# Side-chain choices in a minibinder for a YopX domain protein

The target is a YopX protein domain-containing protein from Desulfotomaculaceae, or possibly one domain of it.

Target sequence: MFIRWKGRYAYLERRYKDNNGKVKSQSKYLGQNHLLTLEKMVTASEISEHDFKMLAGCAPEGILKATKDGALTIYDEASCLLRNHRIAIFFNGSWLPGLVVKDEHGWYLKDDSGNIIGLRPGTRIRLIL

Starting minibinder: GLNPIEVFIDFVRLHEDTAKEYSNDPNEVAEKFLEQYIQRFTEYEVLDASASVERRKEPDGTIFYYFTQIIIARKKPQ

Folding the sequences together gives this model.
């Protein structure tokens, strides 16, 4: 099983065999706070603690690219960066968390220390929900 | 014919403490950021590249370094 991301929205994807041996798939909406929903699923015995540990490390990650409209995305136009979203960028050998900001100069990350780093096609990012 | 010449500009602002984690010399930090930025231009013939840094003190006393990377390049022929 794995998490499928549509923008900030998470879906748990499972495959199983029915009584006839046919492979079926199931999709469960996890919302925008997938960790909270997964915790509830462990409590309800819908997934194991092992599955939770495996899934809890999942986050939307990718390489930024530009859309035709000049927005930035890692998957498609439904997963474009939005102002005030939390992300992390791979910067100088480590992951730097911050907020997405846009102004007349373009898109950039601003962190809690006041660092400002431009967001460009090719930047490695993780979406922090 | 040759593809047009393009100008690319990148900005980084760092808190003084963050910049010092890389080097006590902000000019060394600026050169490092320029080298990292140039690596993104694999489909371009880089004609010129420059880096600058300006130290600015905010009214509350906080010090930031403003880094600017400028690349002048021409896209390689297909």
């Amino acid at each position: 099983m794995f998490i499928r991301w549509k923008g900030r929205y998470a879906y748990l994807e499972r495959r199983y065999k029915d009584n006839n041996g046919k492979v079926k798939s199931q999709s469960k909406y996890l919302g925008q706070n997938h960790l909270l929903t997964l915790e509830k699923m462990v409590t309800a015995s819908e997934i194991s603690e092992h599955d939770f540990k495996m899934l809890a490390g999942c986050a939307p990650e990718g390489i930024l690219k530009a859309t035709k409209d000049g927005a930035l995305t890692i998957y498609d136009e439904a997963s474009c960066l939005l102002r005030n979203h939390r992300i992390a960028i791979f910067f100088n050998g480590s992951w730097l968390p911050g907020l997405v900001v846009k102004d007349e100069h373009g898109w950039y990350l601003k962190d809690d220390s006041g660092n400002i780093i431009g967001l460009r096609p090719g930047t490695r990012i993780r979406l922090i929900l | 014919g040759l593809n047009p010449i393009e100008v690319f500009i990148d900005f980084v602002r760092l808190h003084e403490d963050t910049a010092k984690e890389y080097s006590n010399d902000p000019n060394e930090v600026a050169e490092k950021f320029l080298e990292q930025y140039i690596q993104r231009f694999t489909e371009y013939e880089v004609l010129d590249a420059s880096a600058s840094v300006e130290r600015r003190k905010e009214p509350d006393g906080t010090i930031f370094y403003y880094f600017t990377q400028i690349i002048i390049a021409r896209k390689k022929p297909q």

The site consists of strands and loops, mainly Phe90 to Asn92 and Ser113 to Thr123. The binder has 78 residues, and every residue named here with a higher number belongs to the target; the rest are the binder's. All structures and binding changes are computational predictions, unconfirmed by measurement. Each design is made from the best one so far, called the template, and compared with it.

## Design 1: arginine 13 to methionine

What is the expected outcome of arginine 13 to methionine, relative to the template?

Prediction: Binding is likely impaired. Arg13, in the binder's first strand, pairs backbone to backbone with the target's Ile116, rests against it, and hydrogen bonds to the Gly114 backbone. The mutant cannot be placed reliably on the target, so the cause of the loss is uncertain.

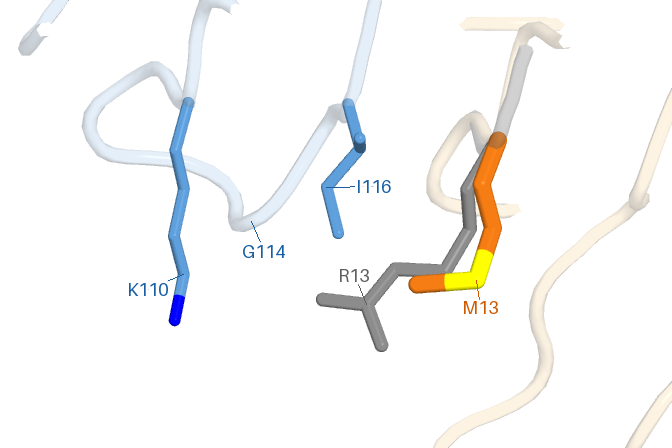
Arginine 13 to methionine, with the old side chain gray, the new one orange, and target residues Lys110, Gly114 and Ile116 blue. Here and below, any dashes link polar atoms that lie close in one sampled model; only those that persist from model to model count as bonds in the text.

## Design 2: threonine 18 to serine

If we mutate threonine 18 to serine, do we lose affinity?

Prediction: No, modelled affinity is kept. In the first helix, serine preserves the hydrogen bond to Asn115 but gives up threonine's packing against it, suggesting that the methyl group is dispensable. The template stays unchanged, as it does whenever a design is no better.

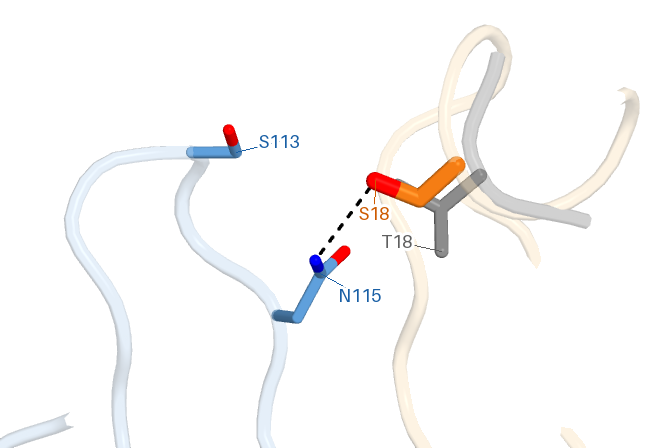
Threonine 18 to serine, beside target Ser113 and Asn115.

## Design 3: arginine 40 to methionine

True or false: arginine 40 to methionine strengthens binding.

Prediction: True, computed binding improves. Arg40, in the second helix, only grazes Arg120, Pro121 and Thr123, whereas methionine settles against Arg120, Gly122 and Thr123. A neutral, flexible side chain probably suits this patch better than another positive charge beside Arg120. This design becomes the template.

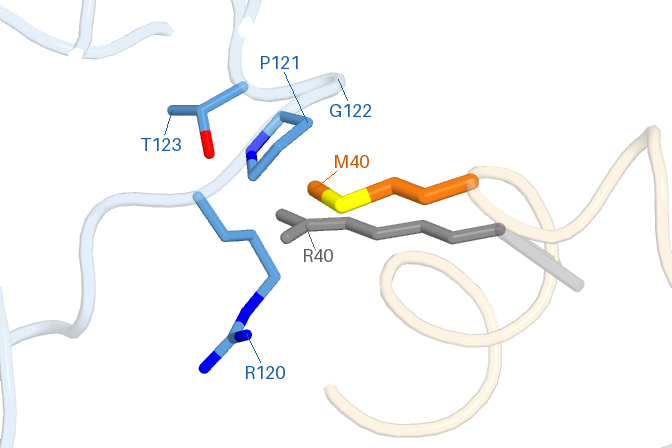
Arginine 40 to methionine, with target Arg120, Pro121, Gly122 and Thr123.

## Design 4: tyrosine 37 to isoleucine

How should tyrosine 37 to isoleucine compare with the template?

Prediction: Binding is likely improved. Tyrosine, in the second helix, lies against Arg120, which isoleucine hardly reaches. The contacts do not explain the gain. Ile37 is carried forward.

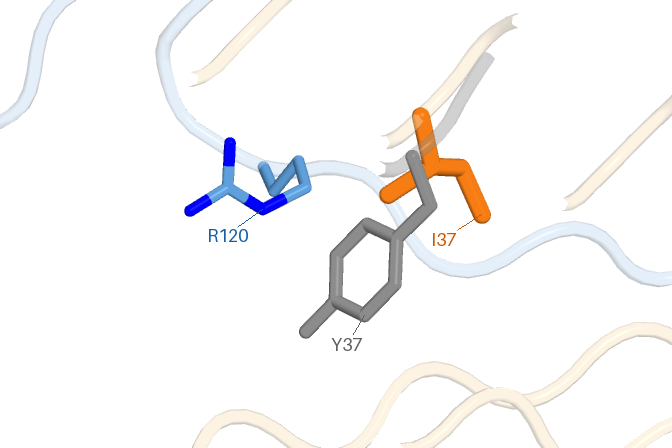
Tyrosine 37 to isoleucine, beside target Arg120.

## Design 5: glutamine 36 to arginine, isoleucine 37 to phenylalanine

If we mutate glutamine 36 to arginine and isoleucine 37 to phenylalanine, do we lose affinity?

Prediction: Yes, predicted affinity falls. Gln36, in the second helix, hydrogen bonds to the backbones of Phe90 and Asn92 and leans on Phe91. Arginine retains only the Phe90 bond. Phe37 gains packing against Arg120, while the binder's Val12 loses touch with Ile117. Losing glutamine's fit may be the cost, but neither mutation is tested alone.

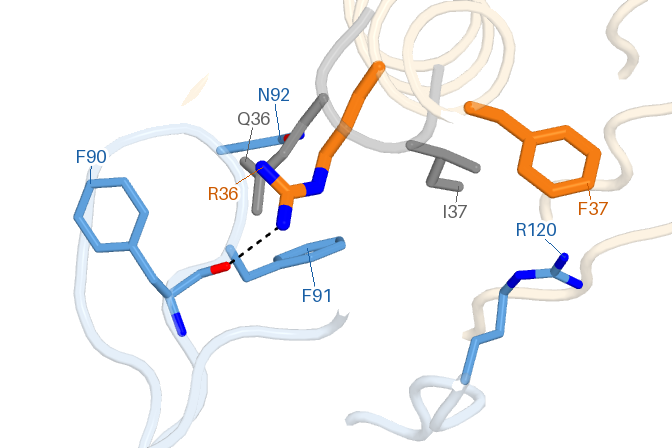
Glutamine 36 to arginine and isoleucine 37 to phenylalanine, with target Phe90, Phe91, Asn92 and Arg120.

## Design 6: phenylalanine 11 to isoleucine

True or false: phenylalanine 11 to isoleucine strengthens binding.

Prediction: False; modelled binding is essentially unchanged. Phe11, in the first strand, makes a backbone hydrogen bond with Gly118, while isoleucine only brushes Ile116 and Gly118. The aromatic ring appears to contribute little.

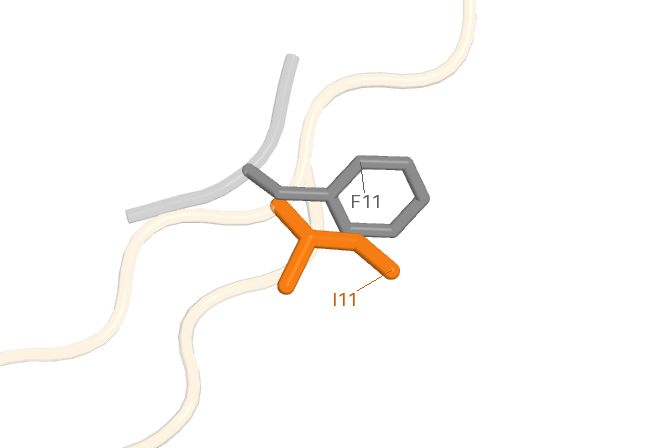
Phenylalanine 11 to isoleucine, with no target residue near enough to be drawn.

## Design 7: tyrosine 22 to isoleucine

What outcome is expected from tyrosine 22 to isoleucine?

Prediction: Binding is likely stronger than the template's. Tyrosine, in the first helix, contacts Asn92, and isoleucine reaches Phe91 as well. A compact hydrophobic group may fit better against that ring. The gain comes despite the loss of the salt bridge from the binder's Asp10 to Arg120. Ile22 joins the template.

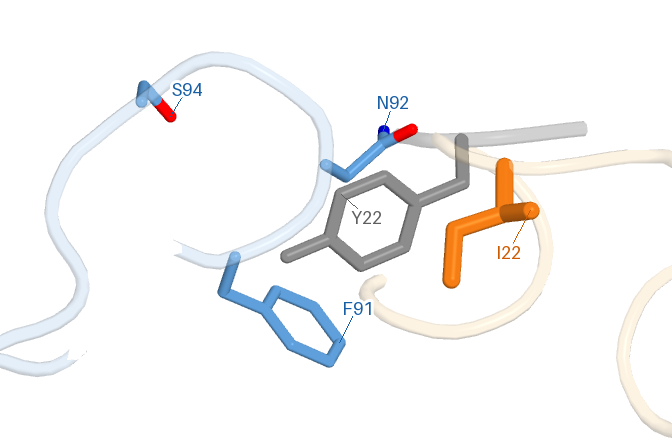
Tyrosine 22 to isoleucine, with target Phe91, Asn92 and Ser94.

## Design 8: histidine 15 to arginine

Does mutating histidine 15 to arginine cost affinity?

Prediction: No, affinity is expected to hold. This first-strand position hydrogen bonds to Asn115 through its backbone, which arginine does too. Added packing against Ser113 brings no clear benefit.

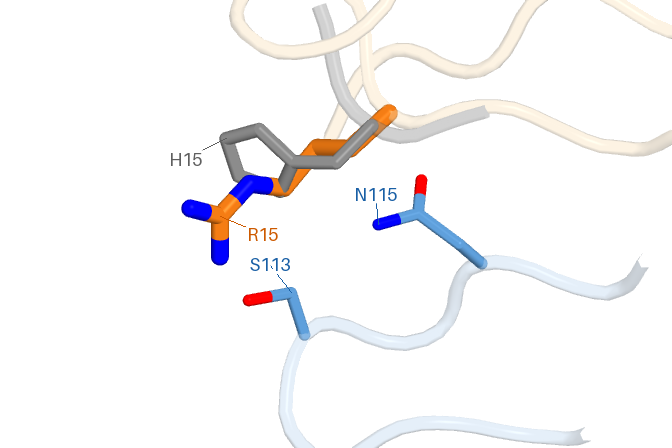
Histidine 15 to arginine, beside target Ser113 and Asn115.

## Design 9: leucine 14 to methionine

True or false: leucine 14 to methionine strengthens binding.

Prediction: False; computed binding gets much weaker. Leu14, in the first strand, nestles among Phe91, Asn115 and Ile117, which methionine merely skims. Both side chains are hydrophobic, so leucine's branched shape probably matters. Regaining the Asp10 salt bridge and a hydrogen bond from Gln36 to Asn92 does not compensate.

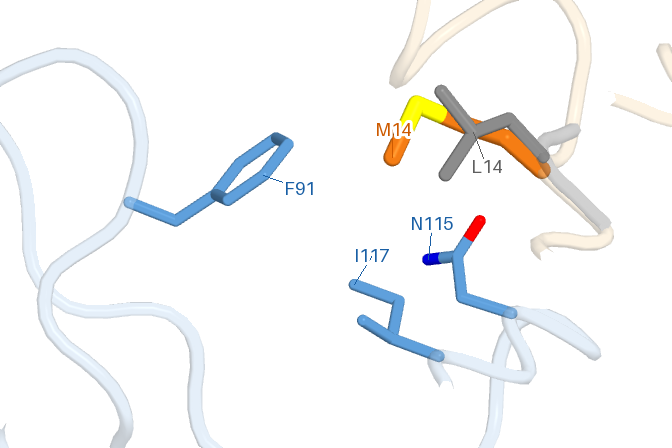
Leucine 14 to methionine, with target Phe91, Asn115 and Ile117.

## Design 10: histidine 15 to asparagine

What is the expected outcome of histidine 15 to asparagine?

Prediction: Binding is likely comparable to the template's. The backbone bond to Asn115 persists, asparagine adds a hydrogen bond to the Ser113 backbone, and the Asp10 salt bridge returns. With histidine, arginine and asparagine faring alike, the side chain here seems secondary.

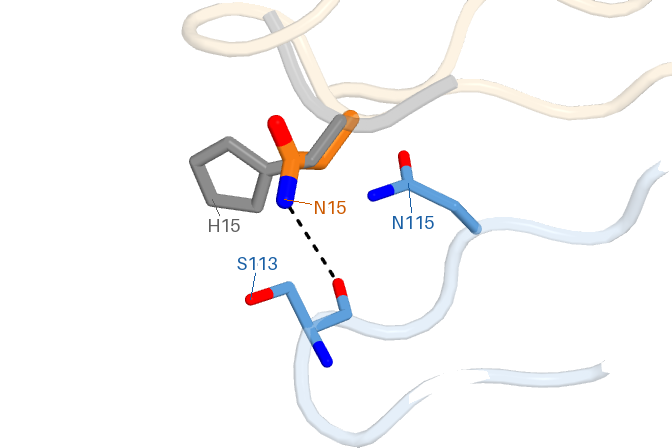
Histidine 15 to asparagine, beside target Ser113 and Asn115.

## Design 11: glutamate 21 to glutamine

If we mutate glutamate 21 to glutamine, do we lose affinity?

Prediction: No, predicted affinity is kept. Either residue makes only glancing contact with Asn92 from the first helix, so the negative charge probably matters little at this rim of the interface.

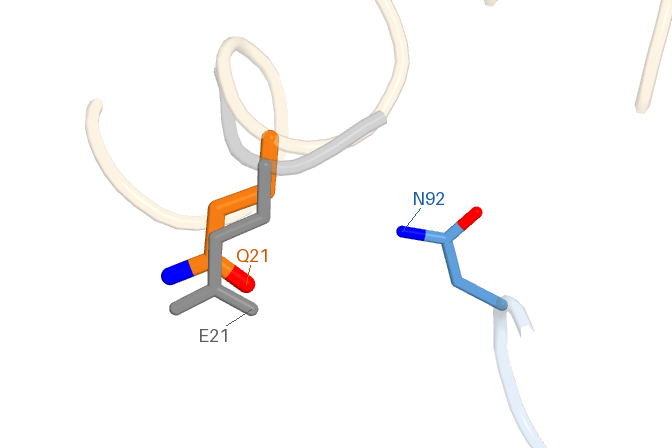
Glutamate 21 to glutamine, near target Asn92.

## Design 12: phenylalanine 11 to histidine, arginine 13 to threonine

True or false: phenylalanine 11 to histidine with arginine 13 to threonine strengthens binding.

Prediction: False; modelled binding weakens. Position 11 has only faint contacts before and after. Thr13 keeps the backbone pairing and packing with Ile116 but lacks arginine's hydrogen bond to Gly114. Design 1 also points to losing arginine as the problem, though an effect of His11 cannot be excluded.

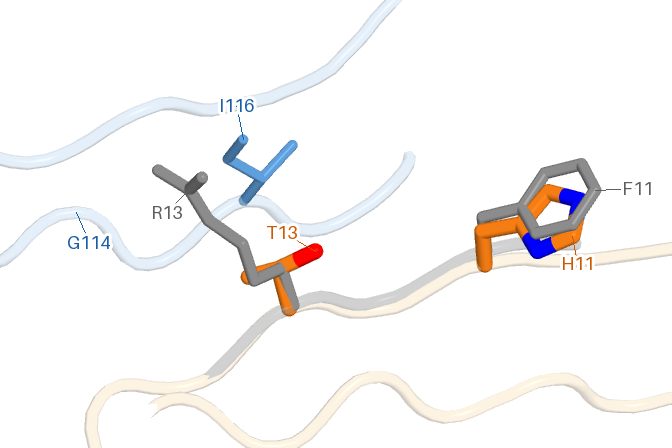
Phenylalanine 11 to histidine and arginine 13 to threonine, with target Gly114 and Ile116.

## Design 13: isoleucine 37 to valine

How should isoleucine 37 to valine compare with the template?

Prediction: Binding is likely similar. In the current template Ile37 rests against Arg120, and the shorter valine scarcely meets it. Meanwhile Asp10 regains its salt bridge and the binder's Phe33 reaches Ile117, which may offset the loss.

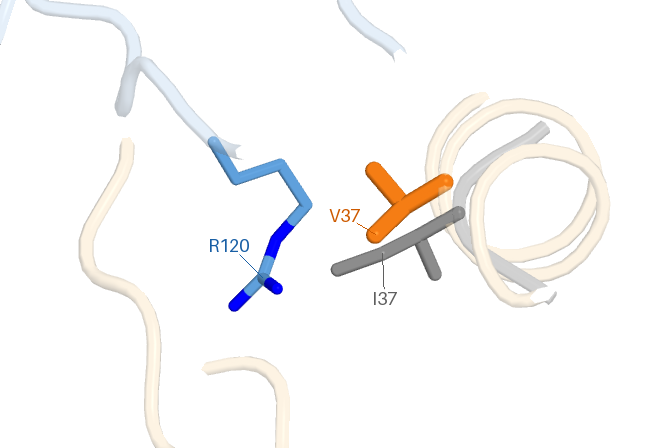
Isoleucine 37 to valine, beside target Arg120.

## Design 14: leucine 14 to glutamate

If we mutate leucine 14 to glutamate, do we lose affinity?

Prediction: Yes, computed affinity falls steeply. No dependable bound arrangement emerges, so the new contacts are unknown. Leucine's neighbours include the hydrophobic Phe91 and Ile117, and burying a carboxylate there would plausibly strip it of water without supplying a countercharge.

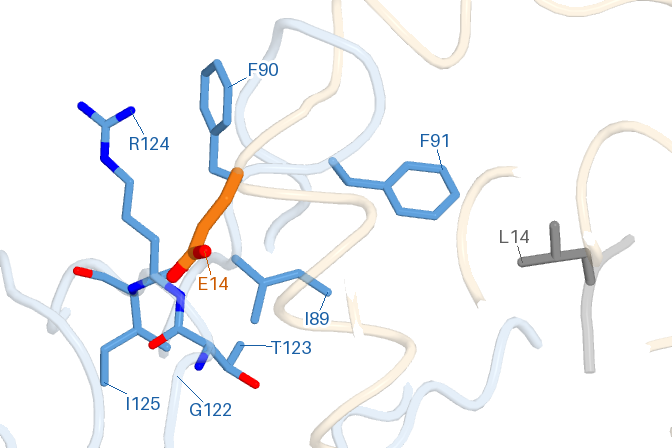
Leucine 14 to glutamate, overlaid on the template's pose, with target residues including Phe90, Phe91, Gly122 and Thr123.

## Design 15: leucine 14 to phenylalanine

True or false: leucine 14 to phenylalanine strengthens binding.

Prediction: False; predicted binding gets weaker, though less so than with methionine or glutamate. Phenylalanine still contacts Phe91, Asn115 and Ile117, and Asp10 and Gln36 gain interactions, so the contacts alone do not account for the drop. The ring may fill the space less comfortably than leucine.

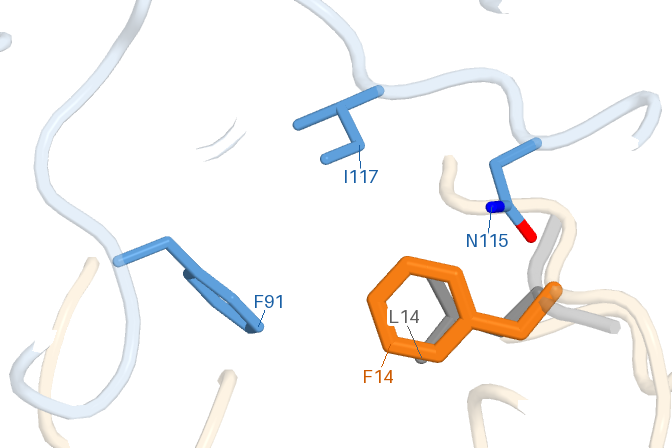
Leucine 14 to phenylalanine, with target Phe91, Asn115 and Ile117.

## Design 16: phenylalanine 33 to isoleucine, isoleucine 37 to tyrosine

What outcome is expected from phenylalanine 33 to isoleucine with isoleucine 37 to tyrosine?

Prediction: Binding is likely improved. In the second helix, Ile33 maintains the contact with Phe91, while Tyr37 lies against Arg120 and adds a hydrogen bond to the Gly118 backbone. The Asp10 salt bridge and the bond from Gln36 to Asn92 return, although Leu14 loses Ile117 and Ile22 loses Phe91.

Isoleucine outperforms tyrosine at position 37 in design 4, where Phe33 is present, so the preference may depend on that neighbour. Neither mutation can be credited alone, and both enter the template.

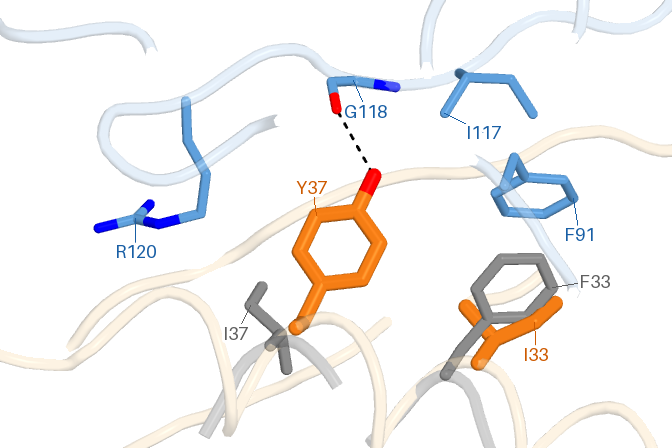
Phenylalanine 33 to isoleucine and isoleucine 37 to tyrosine, with target Phe91, Ile117, Gly118 and Arg120.

## Design 17: phenylalanine 64 to threonine

Does mutating phenylalanine 64 to threonine cost affinity?

Prediction: No, modelled affinity holds. Phe64, in the third strand, covers Gly114, whereas threonine makes no lasting target contact. Arg13 loses its bond to Gly114 and Leu14 its contact with Phe91, but His15 engages Ser113 and Gly114, perhaps compensating.

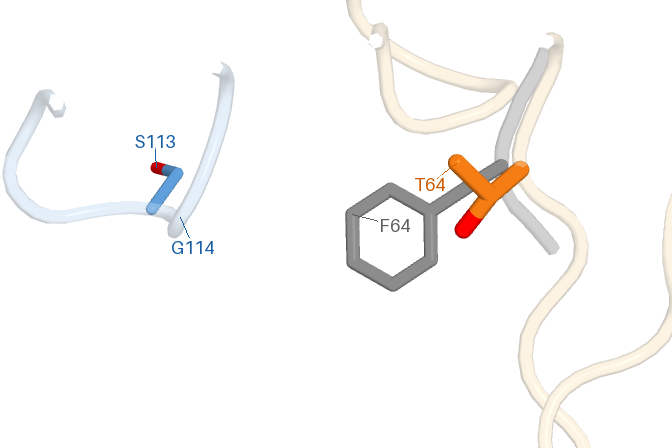
Phenylalanine 64 to threonine, near target Ser113 and Gly114.

## Design 18: threonine 18 to asparagine

True or false: threonine 18 to asparagine strengthens binding.

Prediction: False; expected binding is essentially unchanged. Like threonine, asparagine hydrogen bonds to Asn115 and sits against it. Together with the serine result, this suggests that several small polar residues serve. The binder's Arg13 comes near the similarly charged Lys110 without evident penalty.

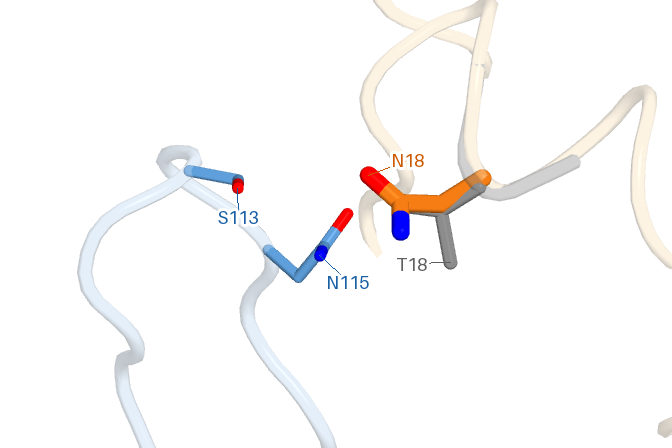
Threonine 18 to asparagine, beside target Ser113 and Asn115.

## What this target wants from a binder

Design 16 ranks highest, with predicted binding far better than the starting design's. It carries tyrosine 22 to isoleucine, phenylalanine 33 to isoleucine and arginine 40 to methionine, with position 37 back at tyrosine.

Final sequence: GLNPIEVFIDFVRLHEDTAKEISNDPNEVAEKILEQYIQMFTEYEVLDASASVERRKEPDGTIFYYFTQIIIARKKPQ

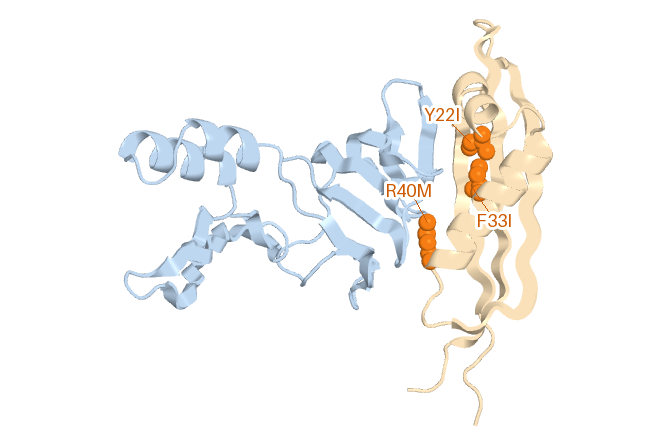
The final complex, with the target pale blue, the binder pale orange, and side chains that differ from the start as orange spheres.

The predictions favor a binder strand that pairs with the target backbone at Ile116 and Gly118, carrying arginine at position 13 and, above all, leucine at 14. Around Phe91 and Asn92, they favor compact hydrophobic isoleucine at 22, with Gln36 retained to hydrogen bond to the target backbone. Near Arg120, they favor neutral methionine at 40, and Tyr37 when paired with Ile33 against Phe91.

A small polar residue suffices at 18, and positions 11, 15, 21 and 64 tolerate the single mutations tried. The predictions argue against arginine at 40, combining Arg36 with Phe37, giving up Arg13, and replacing Leu14 with a charged, unbranched or aromatic side chain.